The target was a ferritin-like domain-containing protein from a Marinimicrobia bacterium, and the binder was a nanobody. The site comprised a helical surface, mixing hydrophobic and charged side chains, and neighbouring loop residues.

Target sequence: MSNTNAPTVYTAADATGDYRDMLLRLMTRQLYAETATAEVFGRSIGVAPTWREKHLAAEFALEEAQHSQILCNLLTDLGEDPENLIANRPPAASFWSVDLDN

Starting nanobody: QVQLVESGGGLVQAGGSLRLSCGASGTYIFLQISGWYRQASGKQRELVASINPLGDTNYADSVKGRFTISRDNAKNTVYLQMNSLKPEDTAVYYCKAGDLRSAGGLSYWGQGTQVTVSS

Predicted structure:
Amino acid sequence: MSNTNAPTVYTAADATGDYRDMLLRLMTRQLYAETATAEVFGRSIGVAPTWREKHLAAEFALEEAQHSQILCNLLTDLGEDPENLIANRPPAASFWSVDLDN
Amino acid sequence: QVQLVESGGGLVQAGGSLRLSCGASGTYIFLQISGWYRQASGKQRELVASINPLGDTNYADSVKGRFTISRDNAKNTVYLQMNSLKPEDTAVYYCKAGDLRSAGGLSYWGQGTQVTVSS
């Protein structure tokens, strides 16, 4: 039975059509942002001036990496290859919106 | 709760220098993309300079070579050194900090400080 108001989607893996394409674009952009942020926080450990700041940077890097893994699992369920996506991550201007006004 | 407080604005003759400061509380500035925007009367707000946690910087073309962004992580403060000031630099300058962990995310603005460059 077809119902125009009922979703046919039960999970991310069941998504089809325009909704699936939108999910993939949003999740991929988020994956780009979270992996890039994890890398920046990880690299910032070396430039942080105090042990407390190094510790915070490490904690934040781990949190972002954990969020990225959740996204990797979801994207895999949708038939994507997260390792390939990350390896081909575009320039930061395309996914970090916070200071990308220029 | 995050607060950004600008200081160092004022009136200066063309060719002069000013140093703006943005003191942050309620956040760690070294974990943010932060920087300075300006808005001249009747114009849209524009990015002037930004700095990320690694110390990488970005500048508007109109200020390259004249302005320098920096930060002092121990003081939780971001600076804008403005040299060779021109009347065209006259604007309200705003400090902005954006949380990298929110990929479209939360950003915070200061109240602004007036810079006026007389000819």

Numbering runs sequentially along each chain rather than following an antibody scheme. All structures and binding effects were computed, not measured, and may be mistaken. Each round was compared with the baseline, the best design up to that point. Swaps always refer to the binder.

## Round 1

L54F replaced a CDR2 leucine lying against target Val40 and Arg43, and S102E a CDR3 serine with no lasting contact. Modelling indicated impaired binding. No reliable pose emerged, leaving it unclear whether the added bulk or the charge was responsible.

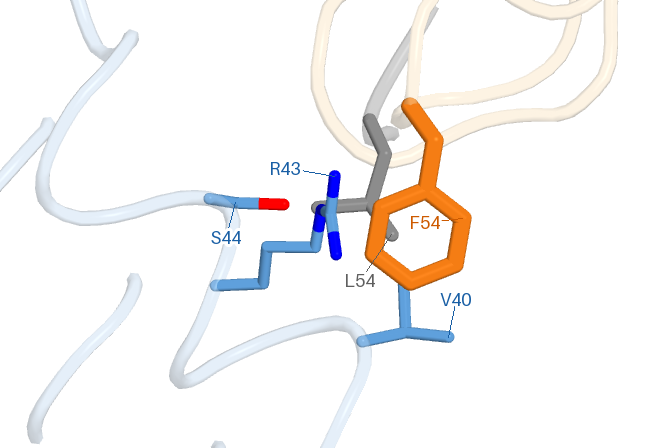
L54F near target Val40, Arg43 and Ser44, with the old side chain gray, the new one orange and target residues blue. The close-ups each come from a single predicted structure, whose polar contacts are dashed; the text goes by what most predictions agree on, which may be fewer bonds.

## Round 2

G98A and R101T both fell in CDR3. Gly98 had no stable partner, whereas Arg101 rested on target Phe41 and Phe60 and formed a salt bridge with Glu63. The predicted outcome was a loss of engagement. The variant could not be placed confidently, plausibly because threonine lacks arginine's reach and charge.

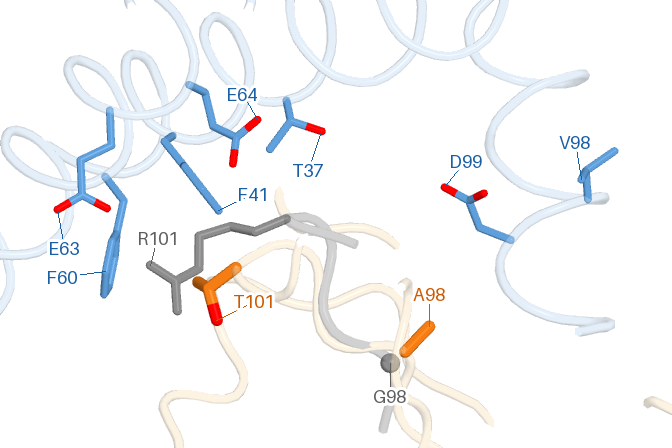
R101T and G98A near target Phe41, Phe60, Glu63 and Val98.

## Round 3

Y28R changed a CDR1 tyrosine that hydrogen-bonded to target Arg52 and touched Leu56. L100S shortened a CDR3 leucine contacting target Thr37, Phe41 and Trp96. The variant likely ranked below the baseline as a binder. Its pose was uncertain, but repulsion from Arg52 and lost hydrophobic packing were both possible causes.

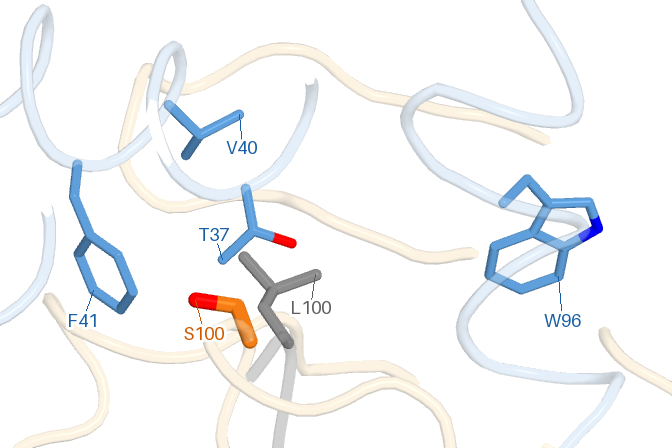
L100S near target Thr37, Phe41 and Trp96.

## Round 4

S102Y and A103G altered adjacent CDR3 residues, of which Ser102 had no lasting contact and Ala103 grazed target Gln30. The modelled hold on the target was firmer, and both swaps were carried forward.

Tyr102 lay against target His67 and made backbone hydrogen bonds to Gln30 and Glu64, while the Gly103 backbone bonded to Arg29 and Glu64. Elsewhere, binder Tyr28, Tyr37 and Asn73 gained packing on target Phe60, Leu100 and Glu53, respectively, and binder Leu54 left Val40. An aromatic ring beside a flexible glycine may have helped seat the loop against the helices.

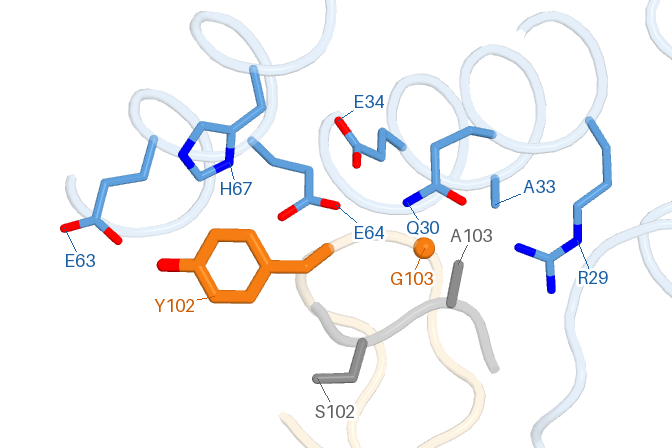
S102Y and A103G near target Arg29, Gln30, Glu64 and His67.

## Round 5

In CDR1, F30Y added a hydroxyl to a ring contacting target Glu53 and Leu56, and S34G removed a side chain that brushed target Leu100. The pair was predicted to weaken the interaction. Tyr30 kept Glu53 but traded Leu56 for Ala48 and Pro49, and Gly34 had no steady partner. Binder Tyr28, Tyr37 and Leu100 also lost packing, suggesting a wider disturbance of the fit.

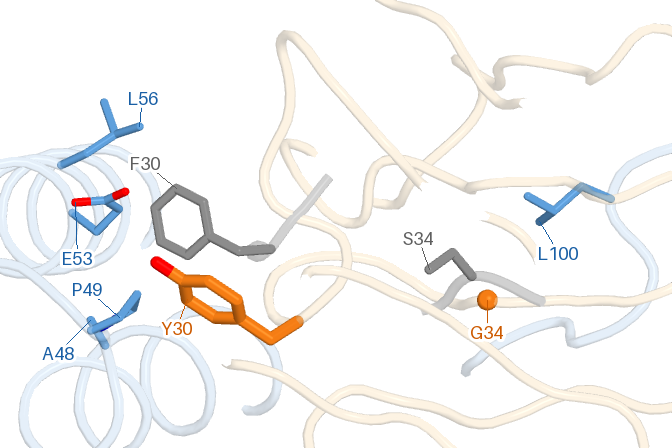
F30Y and S34G near target Ala48, Pro49, Glu53, Leu56 and Leu100.

## Round 6

Y28E replaced the tyrosine now resting on target Leu56 and Phe60, and G98L a glycine that only skimmed target Val98 and Leu100. Model output indicated improved binding, and both swaps entered the baseline.

Glu28 formed a salt bridge with target Arg52 and retained Leu56, while Leu98 packed against target Val98. Charge pairing and added hydrophobic contact probably outweighed the lost packing on Phe60 and that of binder Lys96 on target Leu100.

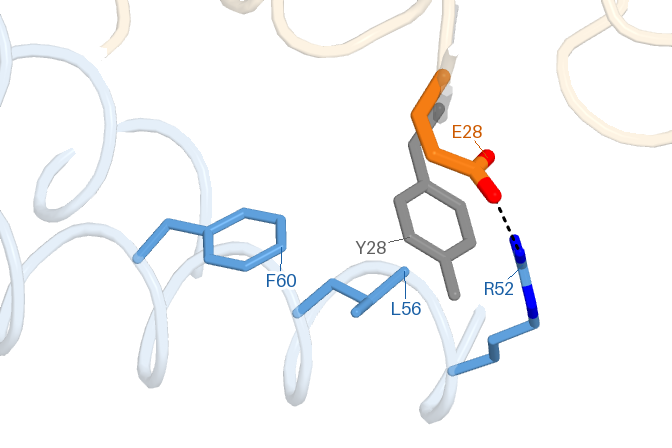
Y28E near target Arg52, Leu56 and Phe60.

## Round 7

F30I removed the ring lying on target Glu53 and Leu56, and S107N changed a CDR3 serine without a stable partner. The computed outcome was a loss of engagement. Ile30 reached only Glu53, and Asn107 scarcely met target Asp99. The shorter, branched side chain may have been unable to span the surface that phenylalanine covered.

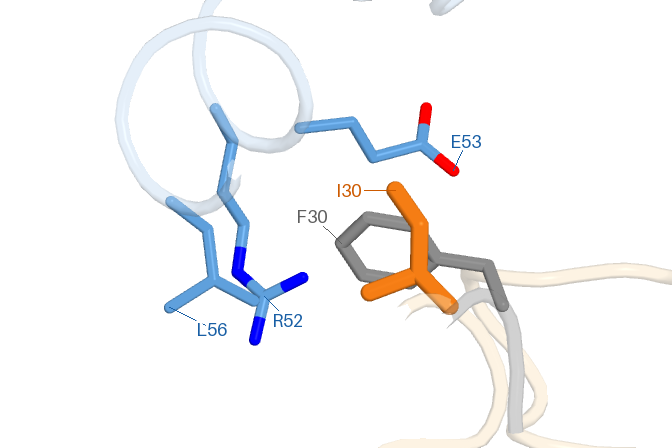
F30I near target Arg52, Glu53 and Leu56.

## Round 8

K96H and G104R changed CDR3 residues with marginal contacts, Lys96 to target Val98 and Asp101, and Gly104 to Trp96. The variant likely ranked above the baseline as a binder, and both swaps were retained.

His96 packed on target Val98, Arg104 found no steady partner, and binder Leu100 lost Phe41. The compact ring may have suited Val98 better than a flexible lysine, although the contacts explained the gain only partly. In this baseline, binder Leu98 rested on target Trp96.

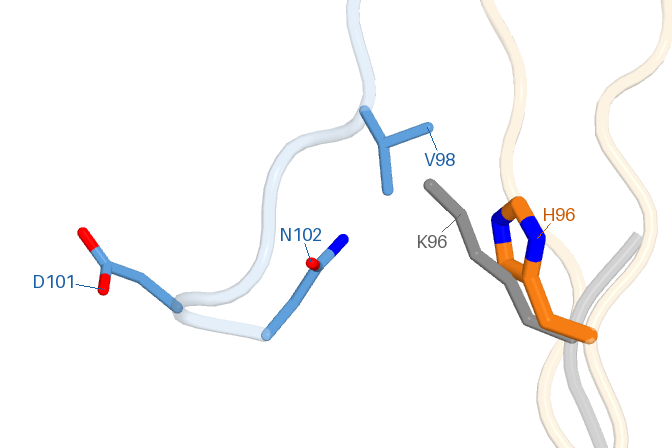
K96H near target Val98, Asp101 and Asn102.

## Round 9

I33E replaced a CDR1 isoleucine touching target Trp96. L100V shortened the leucine that packed on target Thr37 and Trp96 and bonded to Thr37 through its backbone. The predicted hold was far looser. Glu33 had no lasting contact, and Val100 kept the packing without the hydrogen bond. A carboxylate was probably a poor partner for the tryptophan surface.

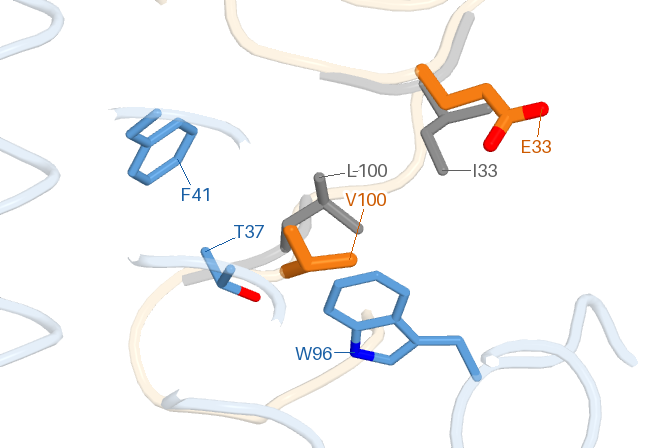
I33E and L100V near target Thr37, Phe41 and Trp96.

## Round 10

L31I altered a CDR1 leucine nestled among target Phe41, Leu56, Ala57 and Phe60, and L98V shortened the leucine on Trp96. Together they weakened the modelled interaction. Ile31 kept only the phenylalanines, and Val98 lost contact. Binder Ile33 left Trp96, while binder Leu100 exchanged Thr37 packing for Phe41. Shape, beyond hydrophobicity alone, appeared to matter.

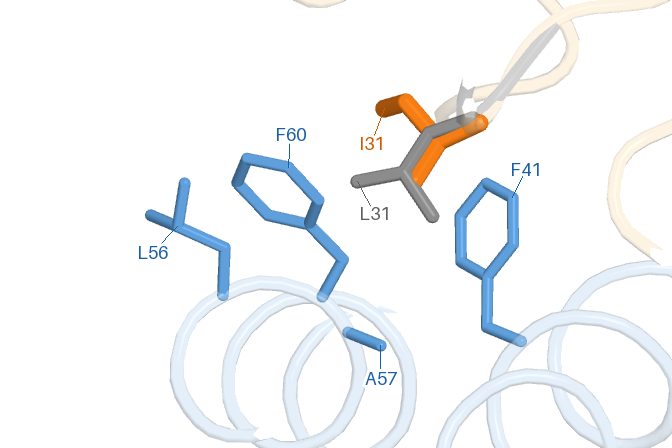
L31I near target Phe41, Leu56, Ala57 and Phe60.

## Round 11

H96N removed the ring on target Val98, and L100I changed the branching of the residue on Thr37 and Trp96. Modelling indicated impaired binding. Asn96 had no stable partner, whereas Ile100 preserved leucine's contacts and added Phe41, and binder Leu98 gained target Ser97. The lost histidine packing was a plausible cause, though it was not isolated.

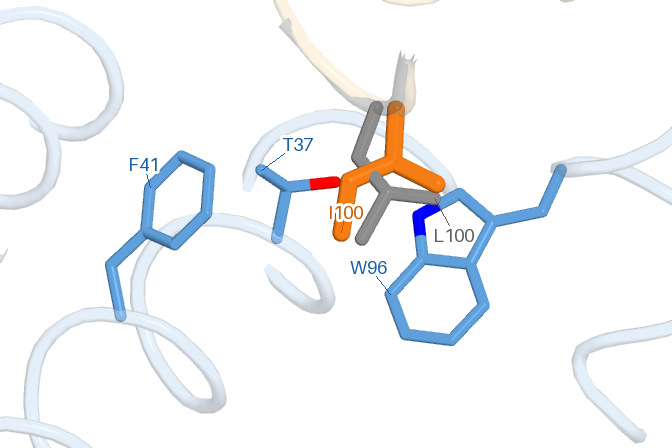
L100I near target Thr37, Phe41 and Trp96.

## Round 12

Q32N shortened a CDR1 glutamine with no lasting contact, and L100V again trimmed the leucine on target Thr37 and Trp96. The predicted outcome was a loss. Asn32 remained unengaged and Val100 kept leucine's contacts, but binder Leu31 left Leu56 and Ala57, and binder Arg101 lost its Glu63 salt bridge. The milder decline than in round 9 implicated I33E in that larger drop.

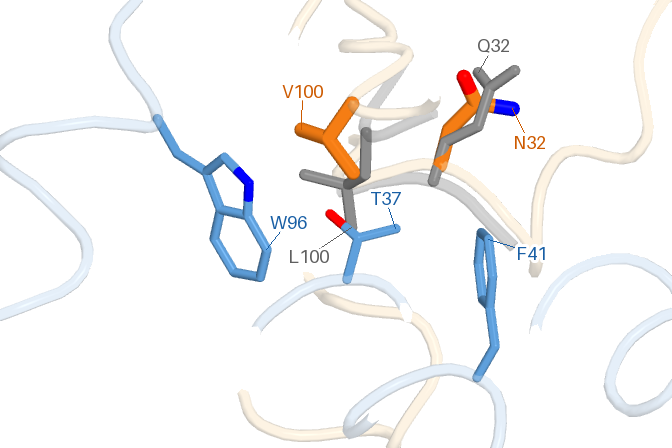
Q32N and L100V near target Thr37, Phe41 and Trp96.

## Round 13

F30N replaced the ring on target Glu53 and Leu56, and L98F enlarged the residue on Trp96. The variant likely ranked far below the baseline as a binder. Without a dependable pose, lost CDR1 packing could not be distinguished from possible crowding in CDR3.

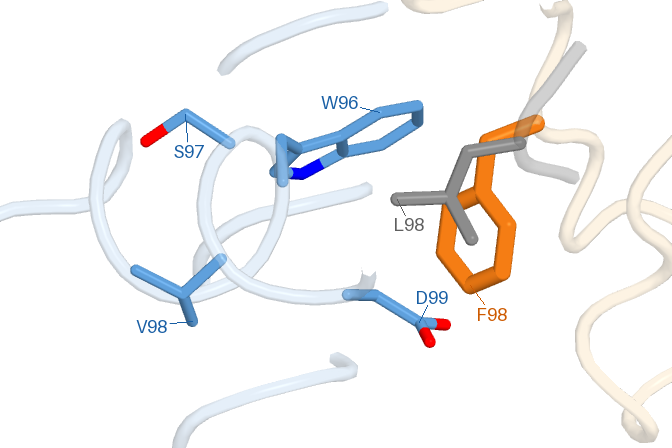
L98F near target Trp96, Ser97, Val98 and Asp99.

## Round 14

L98V and L100N changed the CDR3 leucines on target Trp96, the latter also contacting Thr37. The computed hold was looser. Binder Val98 only grazed Trp96, while Asn100 touched it and hydrogen-bonded to the target Phe95 backbone instead of Thr37. The pose shifted, and new CDR2 and framework contacts apparently did not offset packing lost by binder Leu31 and Tyr37.

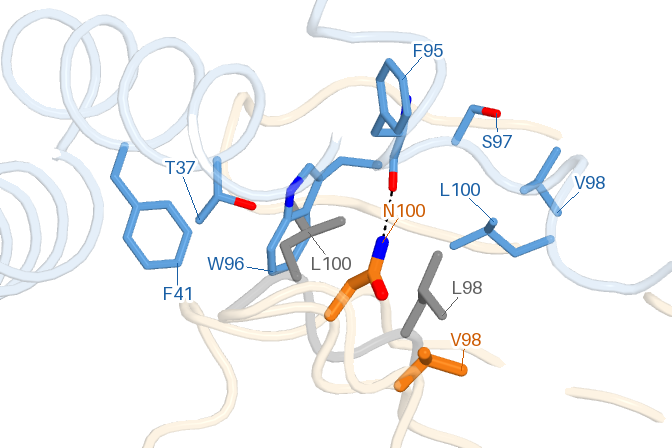
L98V and L100N near target Thr37, Phe95 and Trp96.

## Round 15

L98P and L100N replaced the same leucines on target Trp96 and Thr37. The pair was predicted to weaken the interaction greatly. Pro98 had no steady contact, Asn100 made only glancing ones, and binder Tyr37 left target Leu100. Only position 98 differed from round 14, so proline deepened the decline, perhaps by constraining the loop backbone.

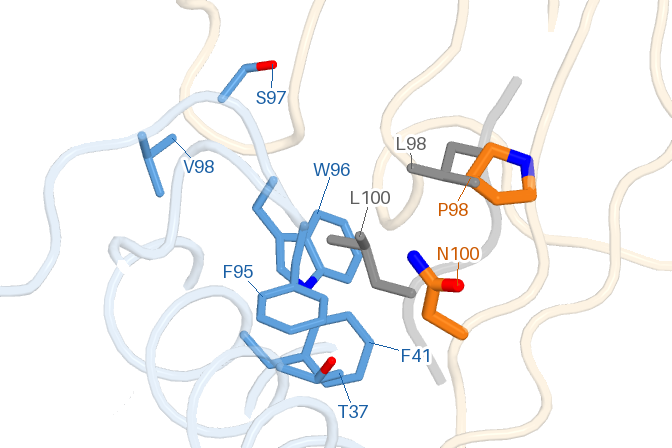
L98P and L100N near target Thr37, Phe95 and Trp96.

## Round 16

L100G removed the side chain on target Thr37 and Trp96, and R101L replaced the arginine contacting Phe41, Phe60 and Glu63. Model output indicated impaired binding. Gly100 kept only the backbone bond to Thr37, and Leu101 brushed the helices without a salt bridge. The shifted pose added packing on target Phe95 and Trp96, apparently too little to compensate.

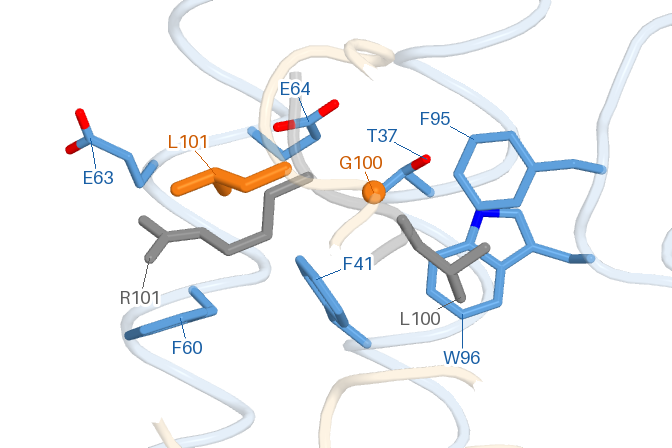
L100G and R101L near target Thr37, Phe41, Phe60, Glu63 and Trp96.

## Round 17

L100R put a charge in place of the leucine on target Thr37 and Trp96, and Y102S removed the ring on His67. The predicted outcome was a large loss. Arg100 touched Trp96 and bonded to the target Phe95 backbone. Ser102 kept the backbone bonds and added a hydrogen bond to Glu64, but lost His67. The pose shifted, drawing binder Phe30 and Leu31 off Leu56, which suggested that polar contacts could not replace the packing.

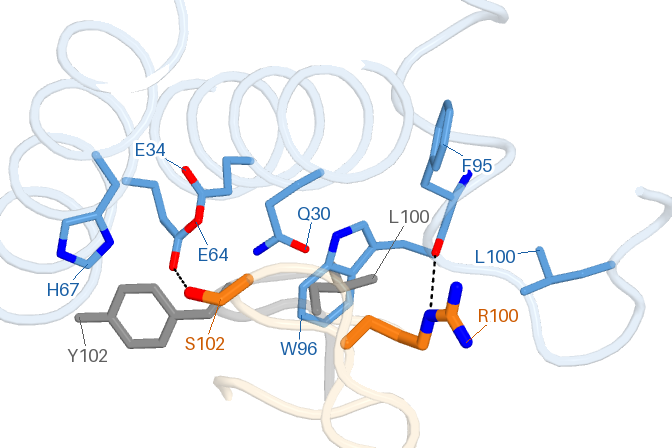
L100R and Y102S near target Glu64, His67, Phe95 and Trp96.

## Final design and target preferences

The best design came from round 8 and carried Y28E, K96H, G98L, S102Y, A103G and G104R. Its predicted binding was far better than that of the starting nanobody, with moderate confidence in the interface.

Final nanobody: QVQLVESGGGLVQAGGSLRLSCGASGTEIFLQISGWYRQASGKQRELVASINPLGDTNYADSVKGRFTISRDNAKNTVYLQMNSLKPEDTAVYYCHALDLRYGRGLSYWGQGTQVTVSS

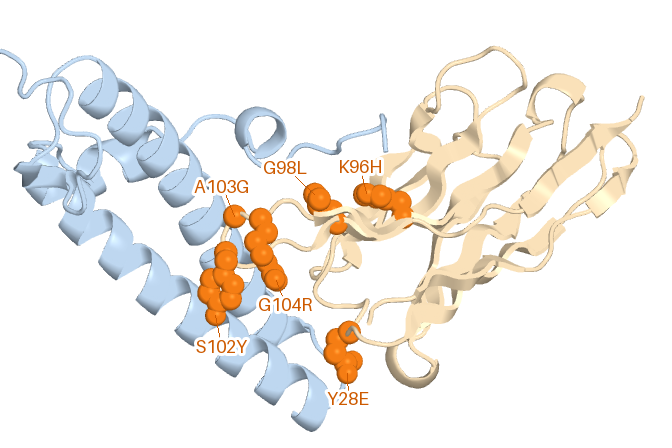
The final complex, with the target pale blue, the binder pale orange and side chains differing from the start as orange spheres.

Because swaps were always paired, individual preferences remained inferences. The predictions favored closely fitted hydrophobic side chains: binder Phe30 and Leu31 over the helical patch around target Leu56, binder Ile33, Leu98 and Leu100 around target Trp96, and binder His96 on target Val98.

They also favored complementary charges, with binder Glu28 facing target Arg52 and binder Arg101 facing Glu63, and an aromatic Tyr102 followed by Gly103 to cover target His67 and allow backbone hydrogen bonds. They disfavored charged or small polar replacements around target Trp96, proline at binder position 98, and loss of binder Phe30 or Arg101. Even conservative replacements of binder Leu31, Leu98 and Leu100 appeared only in variants with weaker predicted binding.